# Side-chain preferences of an antibody Fv against a DUF1330 protein

The target is a bacterial protein containing a DUF1330 domain. The site considered here comprises two helical stretches and their adjoining loops. One stretch is rich in basic residues and includes a phenylalanine, while the other presents leucines, serines and an aspartate.

Target sequence: MQTSYLNPTDESAKKLFSKRISGEVIMLNLLRFKEIADYSQYSDIAPITPITGKEAYQLYIDQTLPFLEKSGGEIMLLGKSEHFFIGPMEEKWDLVMIIKQKSLDSFLSFASDPKYQVVIGHREAAIDDSRLLPIEAISSLL

Starting Fv: VH: QVQLVQSGAEVKKPGASVKVSCKASGYNNNEGVVNWVRQAPGQGLEWMGEIIFHHGSKYYDEKFQGRVTMTRDTSISTAYMELSRLRSDDTAVYYCAREYFGEEEVREYWGQGTTVTVSS VL: DIQMTQSPSFLSASVGDRVTITCRASQSIDDYLAWYQQKPEKAPKRLIYKASTLSSGVPSRFSGSGSGTEFTLTISSLQPEDFATYYCQQMDDLTKTFGQGTKLEIK

This is the structural model for those sequences.
């Protein structure tokens, strides 16, 4: 049975904030698009004609960029992808995004901006599945 | 800087509910995480739960599941903790503590505490 | 829930003494531990977070060490204002469990 992961849970949010991170936070995004974007829950912003999930996500990116910049965030990497070289063959990711935020509070400020919440419908219409992995940079493994 | 002001002392009967507020002063301060901690007379500190202020995501200690509700109002920078079906052993001072995760450090501020007395 | 056990529960010391308070977790919590100071009738004050990071405004005579299951708060030279109750708190689990506290009194 396939489980889709589109939003954080209370548990995952608690785990992140319990780490008491200060300073920059790097976010690894893995994204899989729907073939056709599903605006059934977002009819108010739906395009006149059906668009692909990839096209809907592009709308989301374009409309989100000002909020990302306002929060002091930046895109470190935007990359297309497909199958793992090492990993399950059936697991595919269409887009990899690496985002840097100045702090954990800056990330939350971005994610919770009321004006950003207006455009999130494009993201939810676009994606089939996602992963968001917070990362701390280190200088050595040990 | 940031100051947390809690609502005043309350006296309640067993079976009642209490709702404690915790207001942050300063600029539009909707960042961070609010923790609720209580302390019974002569006892140690007990963590009750937390709410991520921007997002509204919350988690409660198992002991309080089903009796506690944590909410917030972003328009007035205020967090709330409501405890229902009060018992005499819920008599305690209830604190809010708010953490901010900035570029340089994690800062933490505490409210002054709210005394809740549960007696017949 | 992760159990946090502090030792000693009670400590008597003189101004100028070096004091060590220990906290043990029932399972590994990496470095996700904080130390708090509380004076009577006052809210707690965080001294240390992430096991060894000193909070802003806290005197350098306070230090924290440890990782995994064993943690230590050290006060290198006690001052009169340091007589208080001290708590550790874990933050690795879904809950944030406090130790039972260590009361530090004047000898």
């Amino acid at each position: 049975m396939q489980t889709s992961y589109l939003n954080p849970t209370d548990e995952s949010a608690k785990k992140l904030f319990s780490k008491r991170i200060s300073g920059e936070v790097i976010m690894l995004n893995l994204l899989r698009f729907k073939e056709i974007a599903d605006y059934s829950q977002y009819s108010d912003i739906a395009p006149i004609t059906p668009i692909t999930g990839k096209e809907a996500y592009q709308l989301y990116i374009d409309q989100t960029l000002p909020f990302l910049e306002k929060s002091g965030g930046e895109i470190m990497l935007l990359g297309k992808s497909e199958h793992f070289f090492i990993g399950p063959m059936e697991e595919k990711w269409d887009l990899v995004m690496i985002i840097k935020q100045k702090s954990l509070d800056s990330f939350l400020s971005f994610a919770s901006d009321p004006k950003y919440q207006v455009v999130i419908g494009h993201r939810e219409a676009a994606i089939d599945d996602s992963r968001l992995l917070p990362i701390e940079a280190i200088s050595s493994l040990l | 800087q940031v100051q947390l002001v809690q609502s005043g002392a309350e006296v309640k009967k067993p079976g009642a509910s209490v709702k404690v507020s915790c207001k942050a002063s300063g600029y539009n301060n909707n960042e961070g995480v609010v923790n609720w901690v209580r302390q019974a007379p002569g006892q140690g500190l007990e963590w009750m739960g937390e709410i991520i202020f921007h997002h509204g995501s919350k988690y409660y200690d198992e002991k309080f599941q089903g009796r506690v509700t944590m909410t917030r109002d972003t328009s007035i920078s205020t967090a709330y903790m409501e405890l229902s079906r009060l018992r005499s052993d819920d008599t305690a001072v209830y604190y809010c503590a708010r953490e901010y995760f900035g570029e340089e450090e994690v800062r933490e501020y505490w409210g002054q505490g709210t005394t809740v007395t549960v007696s017949s | 829930d992760i159990q946090m056990t502090q030792s000693p529960s009670f400590l008597s010391a003189s101004v100028g003494d070096r004091v060590t308070i220990t906290c043990r977790a029932s399972q590994s919590i990496d470095d996700y531990l904080a130390w708090y100071q509380q004076k009577p009738e006052k809210a707690p004050k965080r001294l240390i977070y992430k096991a060894s990071t000193l909070s802003s405004g806290v005197p350098s005579r306070f230090s924290g060490s440890g990782s995994g299951t064993e943690f230590t708060l050290t006060i290198s030279s006690l001052q009169p204002e340091d007589f208080a109750t001290y708590y550790c708190q874990q933050m690795d689990d879904l809950t944030k469990t406090f130790g039972q506290g260590t009361k530090l009194e004047i000898k």

The structures are computed, and every effect on binding is a prediction drawn from them rather than a measurement. Numbering runs sequentially along each chain. Binder residues are labelled heavy or light, and all others belong to the target. Each trial is made on, and compared with, the best design so far, called the baseline.

## The centre of the site: F17 and R20

In trial 1, heavy G32L+F101T makes the modelled interaction far weaker. In the baseline, the ring of heavy F101 lies against target F17, R20, L104 and D105, and its backbone hydrogen-bonds to S103 and D105. The backbone of heavy G32 also bonds to D105. The variant cannot be placed reliably on the target, so its contacts are unknown. Threonine is probably too small to replace an aromatic ring that spans both helices, although the two mutations are not tested separately.

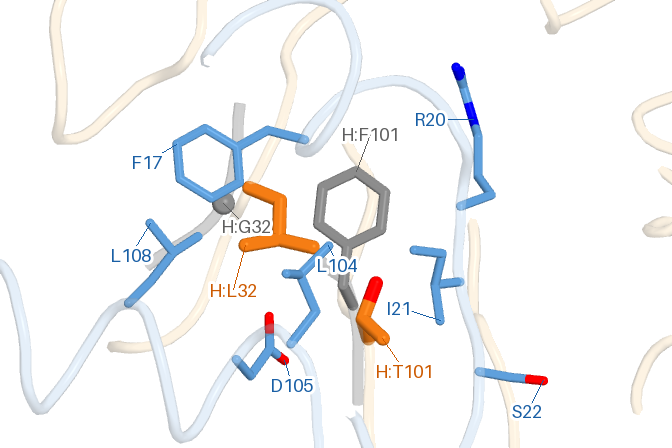
Heavy G32L+F101T near target F17, R20, L104 and D105, with old side chains in gray, new ones in orange and target residues in blue. Here and below, any dashes link polar atoms that lie close in one sampled model; the text follows the consensus of the predictions, so the two can differ.

Trial 2 combines heavy H55L + light M91Y, and the modelled interaction becomes far stronger. Heavy H55 only grazes target P8 and S112, whereas the leucine settles against F17 and L108, a good match for its nonpolar side chain. Light Y91 loses the backbone hydrogen bond that methionine makes to S18, but contacts K19 as well as R20. Target R20 also gains hydrogen bonds from light Y36 and Q89, while losing contact with light K50. Better hydrophobic coverage and a better enclosed arginine may both contribute. Both mutations enter the baseline.

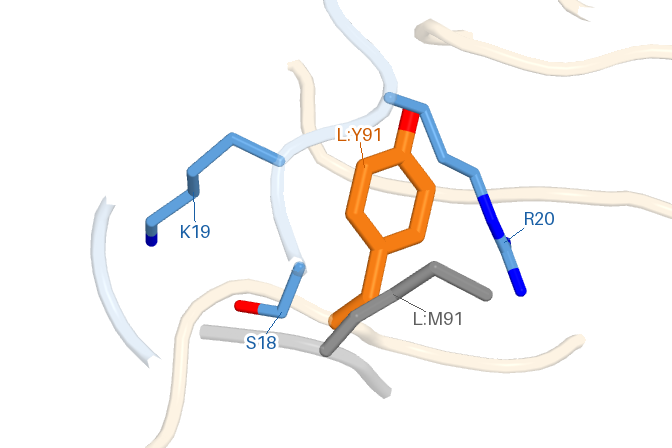
Light M91Y beside target S18, K19 and R20.

## The two helical faces: K14 to R20 and D105 to S112

With heavy E50N + light D93P, trial 3 gives a weaker modelled interaction. Heavy E50 forms a salt bridge with target K14, but the shorter, neutral asparagine holds no lasting contact. Light P93 adds a backbone hydrogen bond to S18, while light L94 loses one to K14. Removing a negative charge beside the lysine is a plausible cost, though proline may also constrain its loop unfavorably.

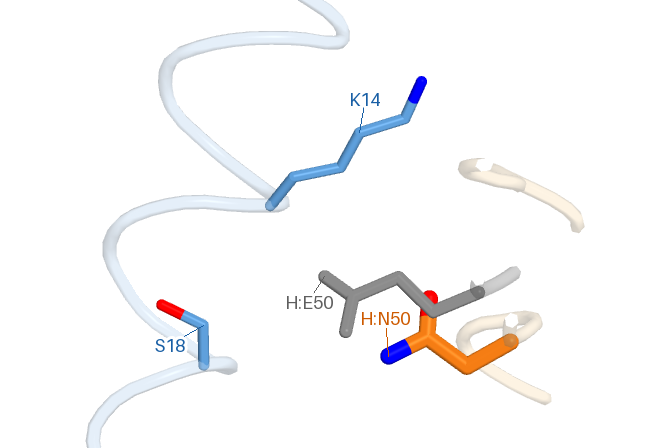
Heavy E50N with target K14 and S18.

Heavy H54N+E104T, in trial 4, leaves the modelled interaction essentially unchanged. Where histidine rests against target S112, heavy N54 hydrogen-bonds to that serine and to the backbone of L108. Heavy position 104 remains at the fringe, near S22. The new bonds may simply replace bonds to water, and the baseline is retained.

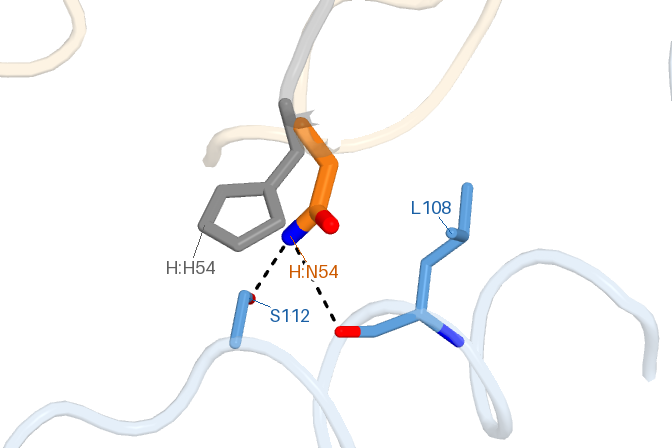
Heavy H54N next to target L108 and S112.

Trial 5 introduces heavy E31T + light K96D, and the modelled interaction strengthens. Both original residues face a charge of their own sign, heavy E31 near target D105 and light K96 near R20. The neutral threonine contacts D105 and L108, and the aspartate forms a salt bridge with K14, which also gains contact with heavy W47. Improved charge complementarity is the likely explanation, though the share of each mutation is unknown. The pair is carried forward.

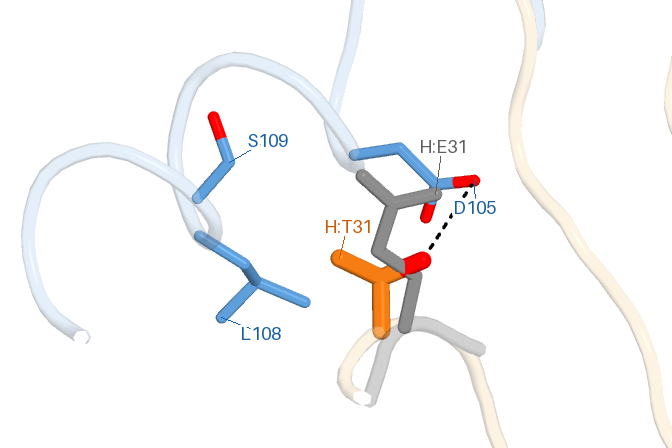
Heavy E31T alongside target D105, L108 and S109.

Heavy E99K + light Y32W weakens the modelled interaction in trial 6. The salt bridge between heavy E99 and target R20 gives way to a close approach of two positive charges. Light W32 keeps the tyrosine's contact with K19 and extends to I21. The charge reversal probably outweighs anything the larger ring offers.

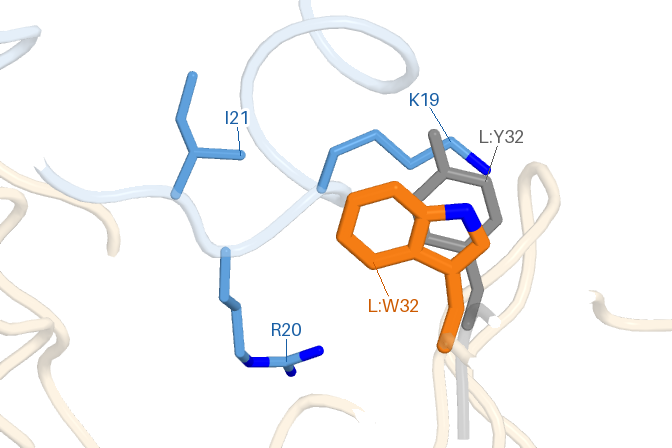
Light Y32W with target K19, R20 and I21.

In trial 7, heavy Y100H+E104Q has no appreciable effect on the modelled interaction. Heavy H100 hydrogen-bonds to target D105, which the tyrosine scarcely reaches, and heavy Q104 stays as marginal to S22 as the glutamate. An added polar contact again brings no evident benefit, and neither mutation is kept.

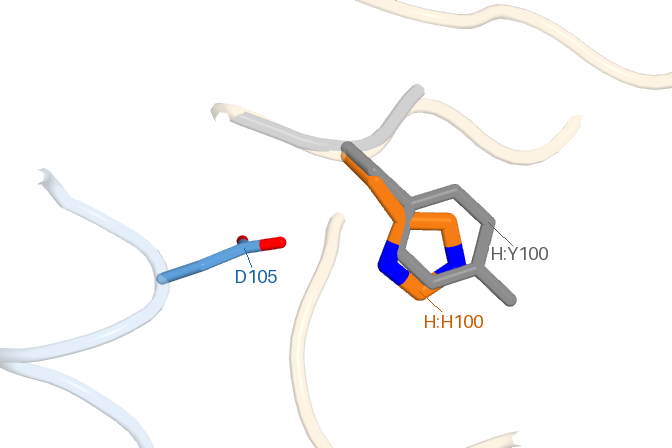
Heavy Y100H beside target D105.

Trial 8 pairs heavy Y100R + light D96G, and the modelled interaction gets weaker. Heavy R100 gains a salt bridge to target D105, but light G96 has no side chain to maintain the one to K14. The contacts of heavy W47 with K14, heavy Y59 with E11 and heavy L55 with L108 also disappear. Together with trial 3, this suggests that acidic partners for K14 are valuable, and that a salt bridge elsewhere need not compensate for losing one.

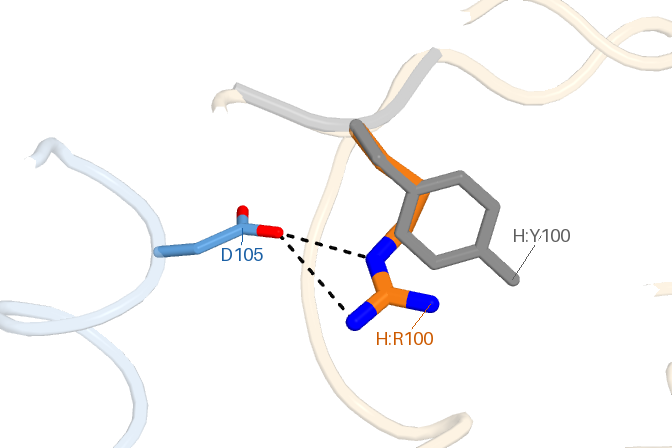
Heavy Y100R beside target D105.

## The rim of the site and its adjoining loops

The mutations of trial 9, heavy N29F + light I29V, leave the modelled interaction about where it was. Neither position engages the target consistently, before or after, so the added aromatic ring appears to have no partner. The baseline stands.

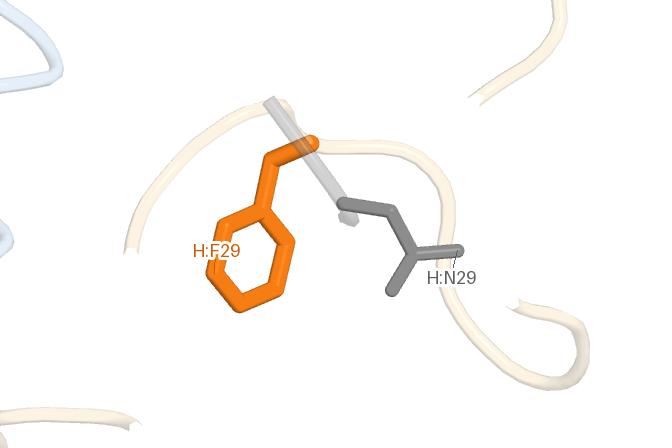
Heavy N29F, with no target residue close enough to be drawn.

With heavy H54Q+E103S in trial 10, the modelled interaction is neither stronger nor weaker. Heavy Q54 reproduces what histidine does in the current baseline, touching target A111 and S112 and hydrogen-bonding to the A111 backbone. Heavy S103 gives up the glutamate's contact with K102 but preserves the backbone pairing with G23, which needs no particular side chain. The pair is not adopted.

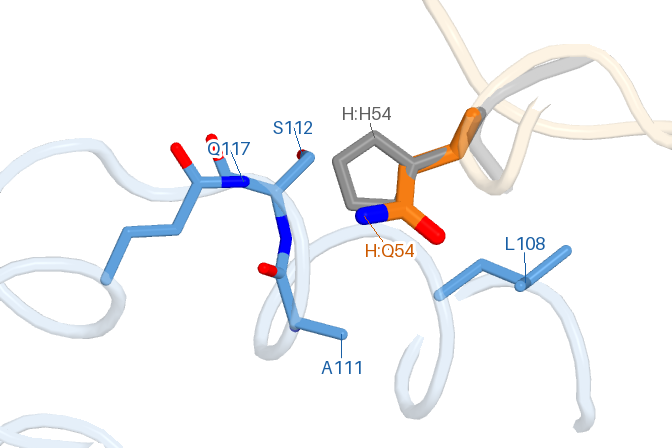
Heavy H54Q among target L108, A111, S112 and Q117.

Trial 11, heavy S57T + light Y32P, yields a modelled interaction of similar strength. Threonine sits more closely against target D10 and A13 than serine does, while proline abandons the tyrosine's contact with K19. A gain and a loss may cancel, or both may be minor. The baseline is unchanged.

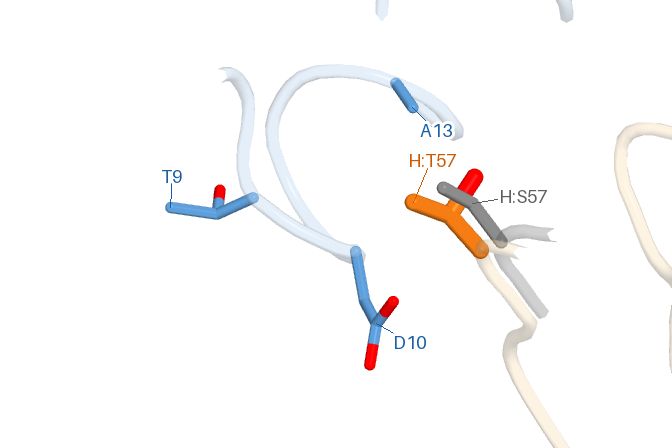
Heavy S57T near target T9, D10 and A13.

In trial 12, heavy H54A+G102T makes the modelled interaction stronger. Heavy A54 exchanges the histidine's contacts at target A111 and S112 for a nonpolar contact with L108. Heavy T102 keeps the glycine's backbone bond to G23. Elsewhere, heavy G32 and S57 regain hydrogen bonds to D105 and D10, respectively, and heavy Y100 comes against D105. Alanine may allow a closer fit, or threonine may steady its loop, but the contacts do not decide between these readings. Both mutations join the baseline.

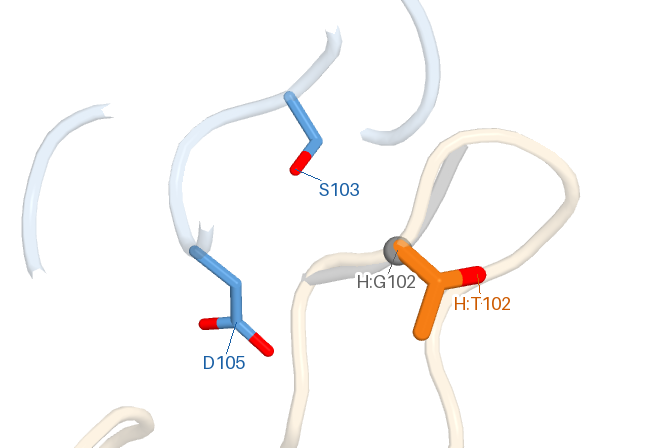
Heavy G102T with target S103 and D105.

Heavy G32Y+S57F, in trial 13, produces little change in the modelled interaction. Heavy F57 trades the serine's hydrogen bond to target D10 for broad contact with P8, T9, D10 and A13. Heavy Y32 loses the backbone bond to D105 and only brushes L108, and the salt bridge from heavy E50 to K14 lapses. The added surface may offset these losses, and the pair is not kept. Tolerance of a bulky residue at heavy position 32 points to heavy F101T as the likelier cause of the loss in trial 1.

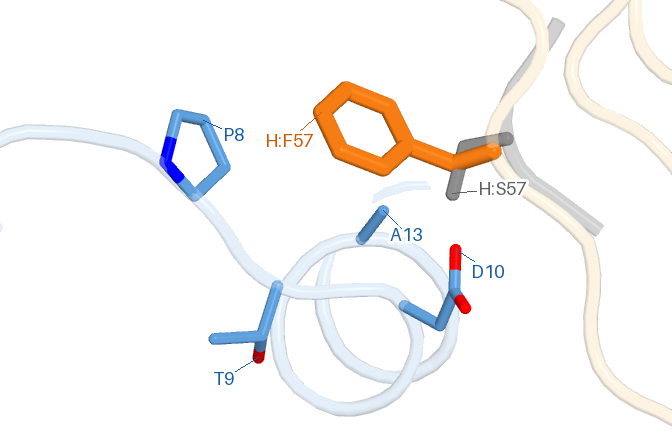
Heavy S57F beside target P8, T9, D10 and A13.

## The light chain beside K19 and R20

Trial 14 tests heavy K58H + light Y91I, and the modelled interaction holds roughly steady. Either residue at heavy position 58 makes only glancing contact with target D10. Light I91 stays against R20 but no longer reaches K19, and heavy V106 loses contact with I21 and S22. An aromatic ring therefore seems dispensable at light position 91, which cautions against crediting trial 2 to the tyrosine alone. The baseline is retained.

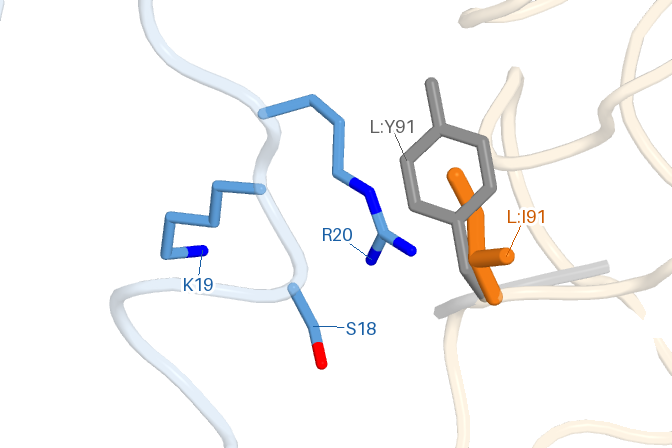
Light Y91I with target S18, K19 and R20.

## The interface as a whole

The best design is the baseline from trial 12, carrying heavy E31T+H54A+H55L+G102T and light M91Y+K96D. Its interface is predicted with confidence, and its modelled interaction is far stronger than that of the starting Fv.

Final Fv: VH: QVQLVQSGAEVKKPGASVKVSCKASGYNNNTGVVNWVRQAPGQGLEWMGEIIFALGSKYYDEKFQGRVTMTRDTSISTAYMELSRLRSDDTAVYYCAREYFTEEEVREYWGQGTTVTVSS VL: DIQMTQSPSFLSASVGDRVTITCRASQSIDDYLAWYQQKPEKAPKRLIYKASTLSSGVPSRFSGSGSGTEFTLTISSLQPEDFATYYCQQYDDLTDTFGQGTKLEIK

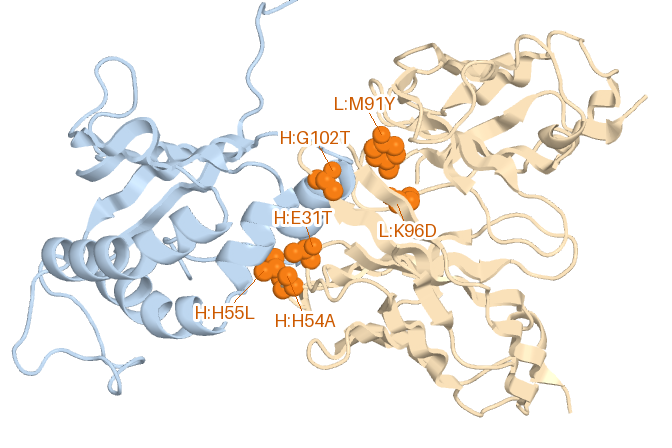
The final complex, with the target in pale blue, the binder in pale orange and the side chains that differ from the start as orange spheres.

Because the mutations come in pairs, preferences at single positions remain inferences. The predictions favor nonpolar coverage of target F17, L104 and L108, supplied by the aromatic heavy F101 and the aliphatic heavy V33, I52, A54 and L55. They also favor acidic partners for the basic helix, with heavy E50 and light D96 at K14 and heavy E99 at R20. Beside D105, a neutral residue such as threonine suits heavy position 31. Heavy positions 102 and 103 hold G23 through their backbones, and light position 91 accepts either tyrosine or isoleucine against R20.

The changes to avoid are shrinking heavy F101, removing the acids around K14, and placing like charges beside R20 or D105. Extra hydrogen bonds from heavy positions 54 and 100, and substitutions at peripheral heavy positions 29, 58 and 104, bring no evident predicted gain. What the predictions favor is a well-covered hydrophobic centre bordered by complementary charges.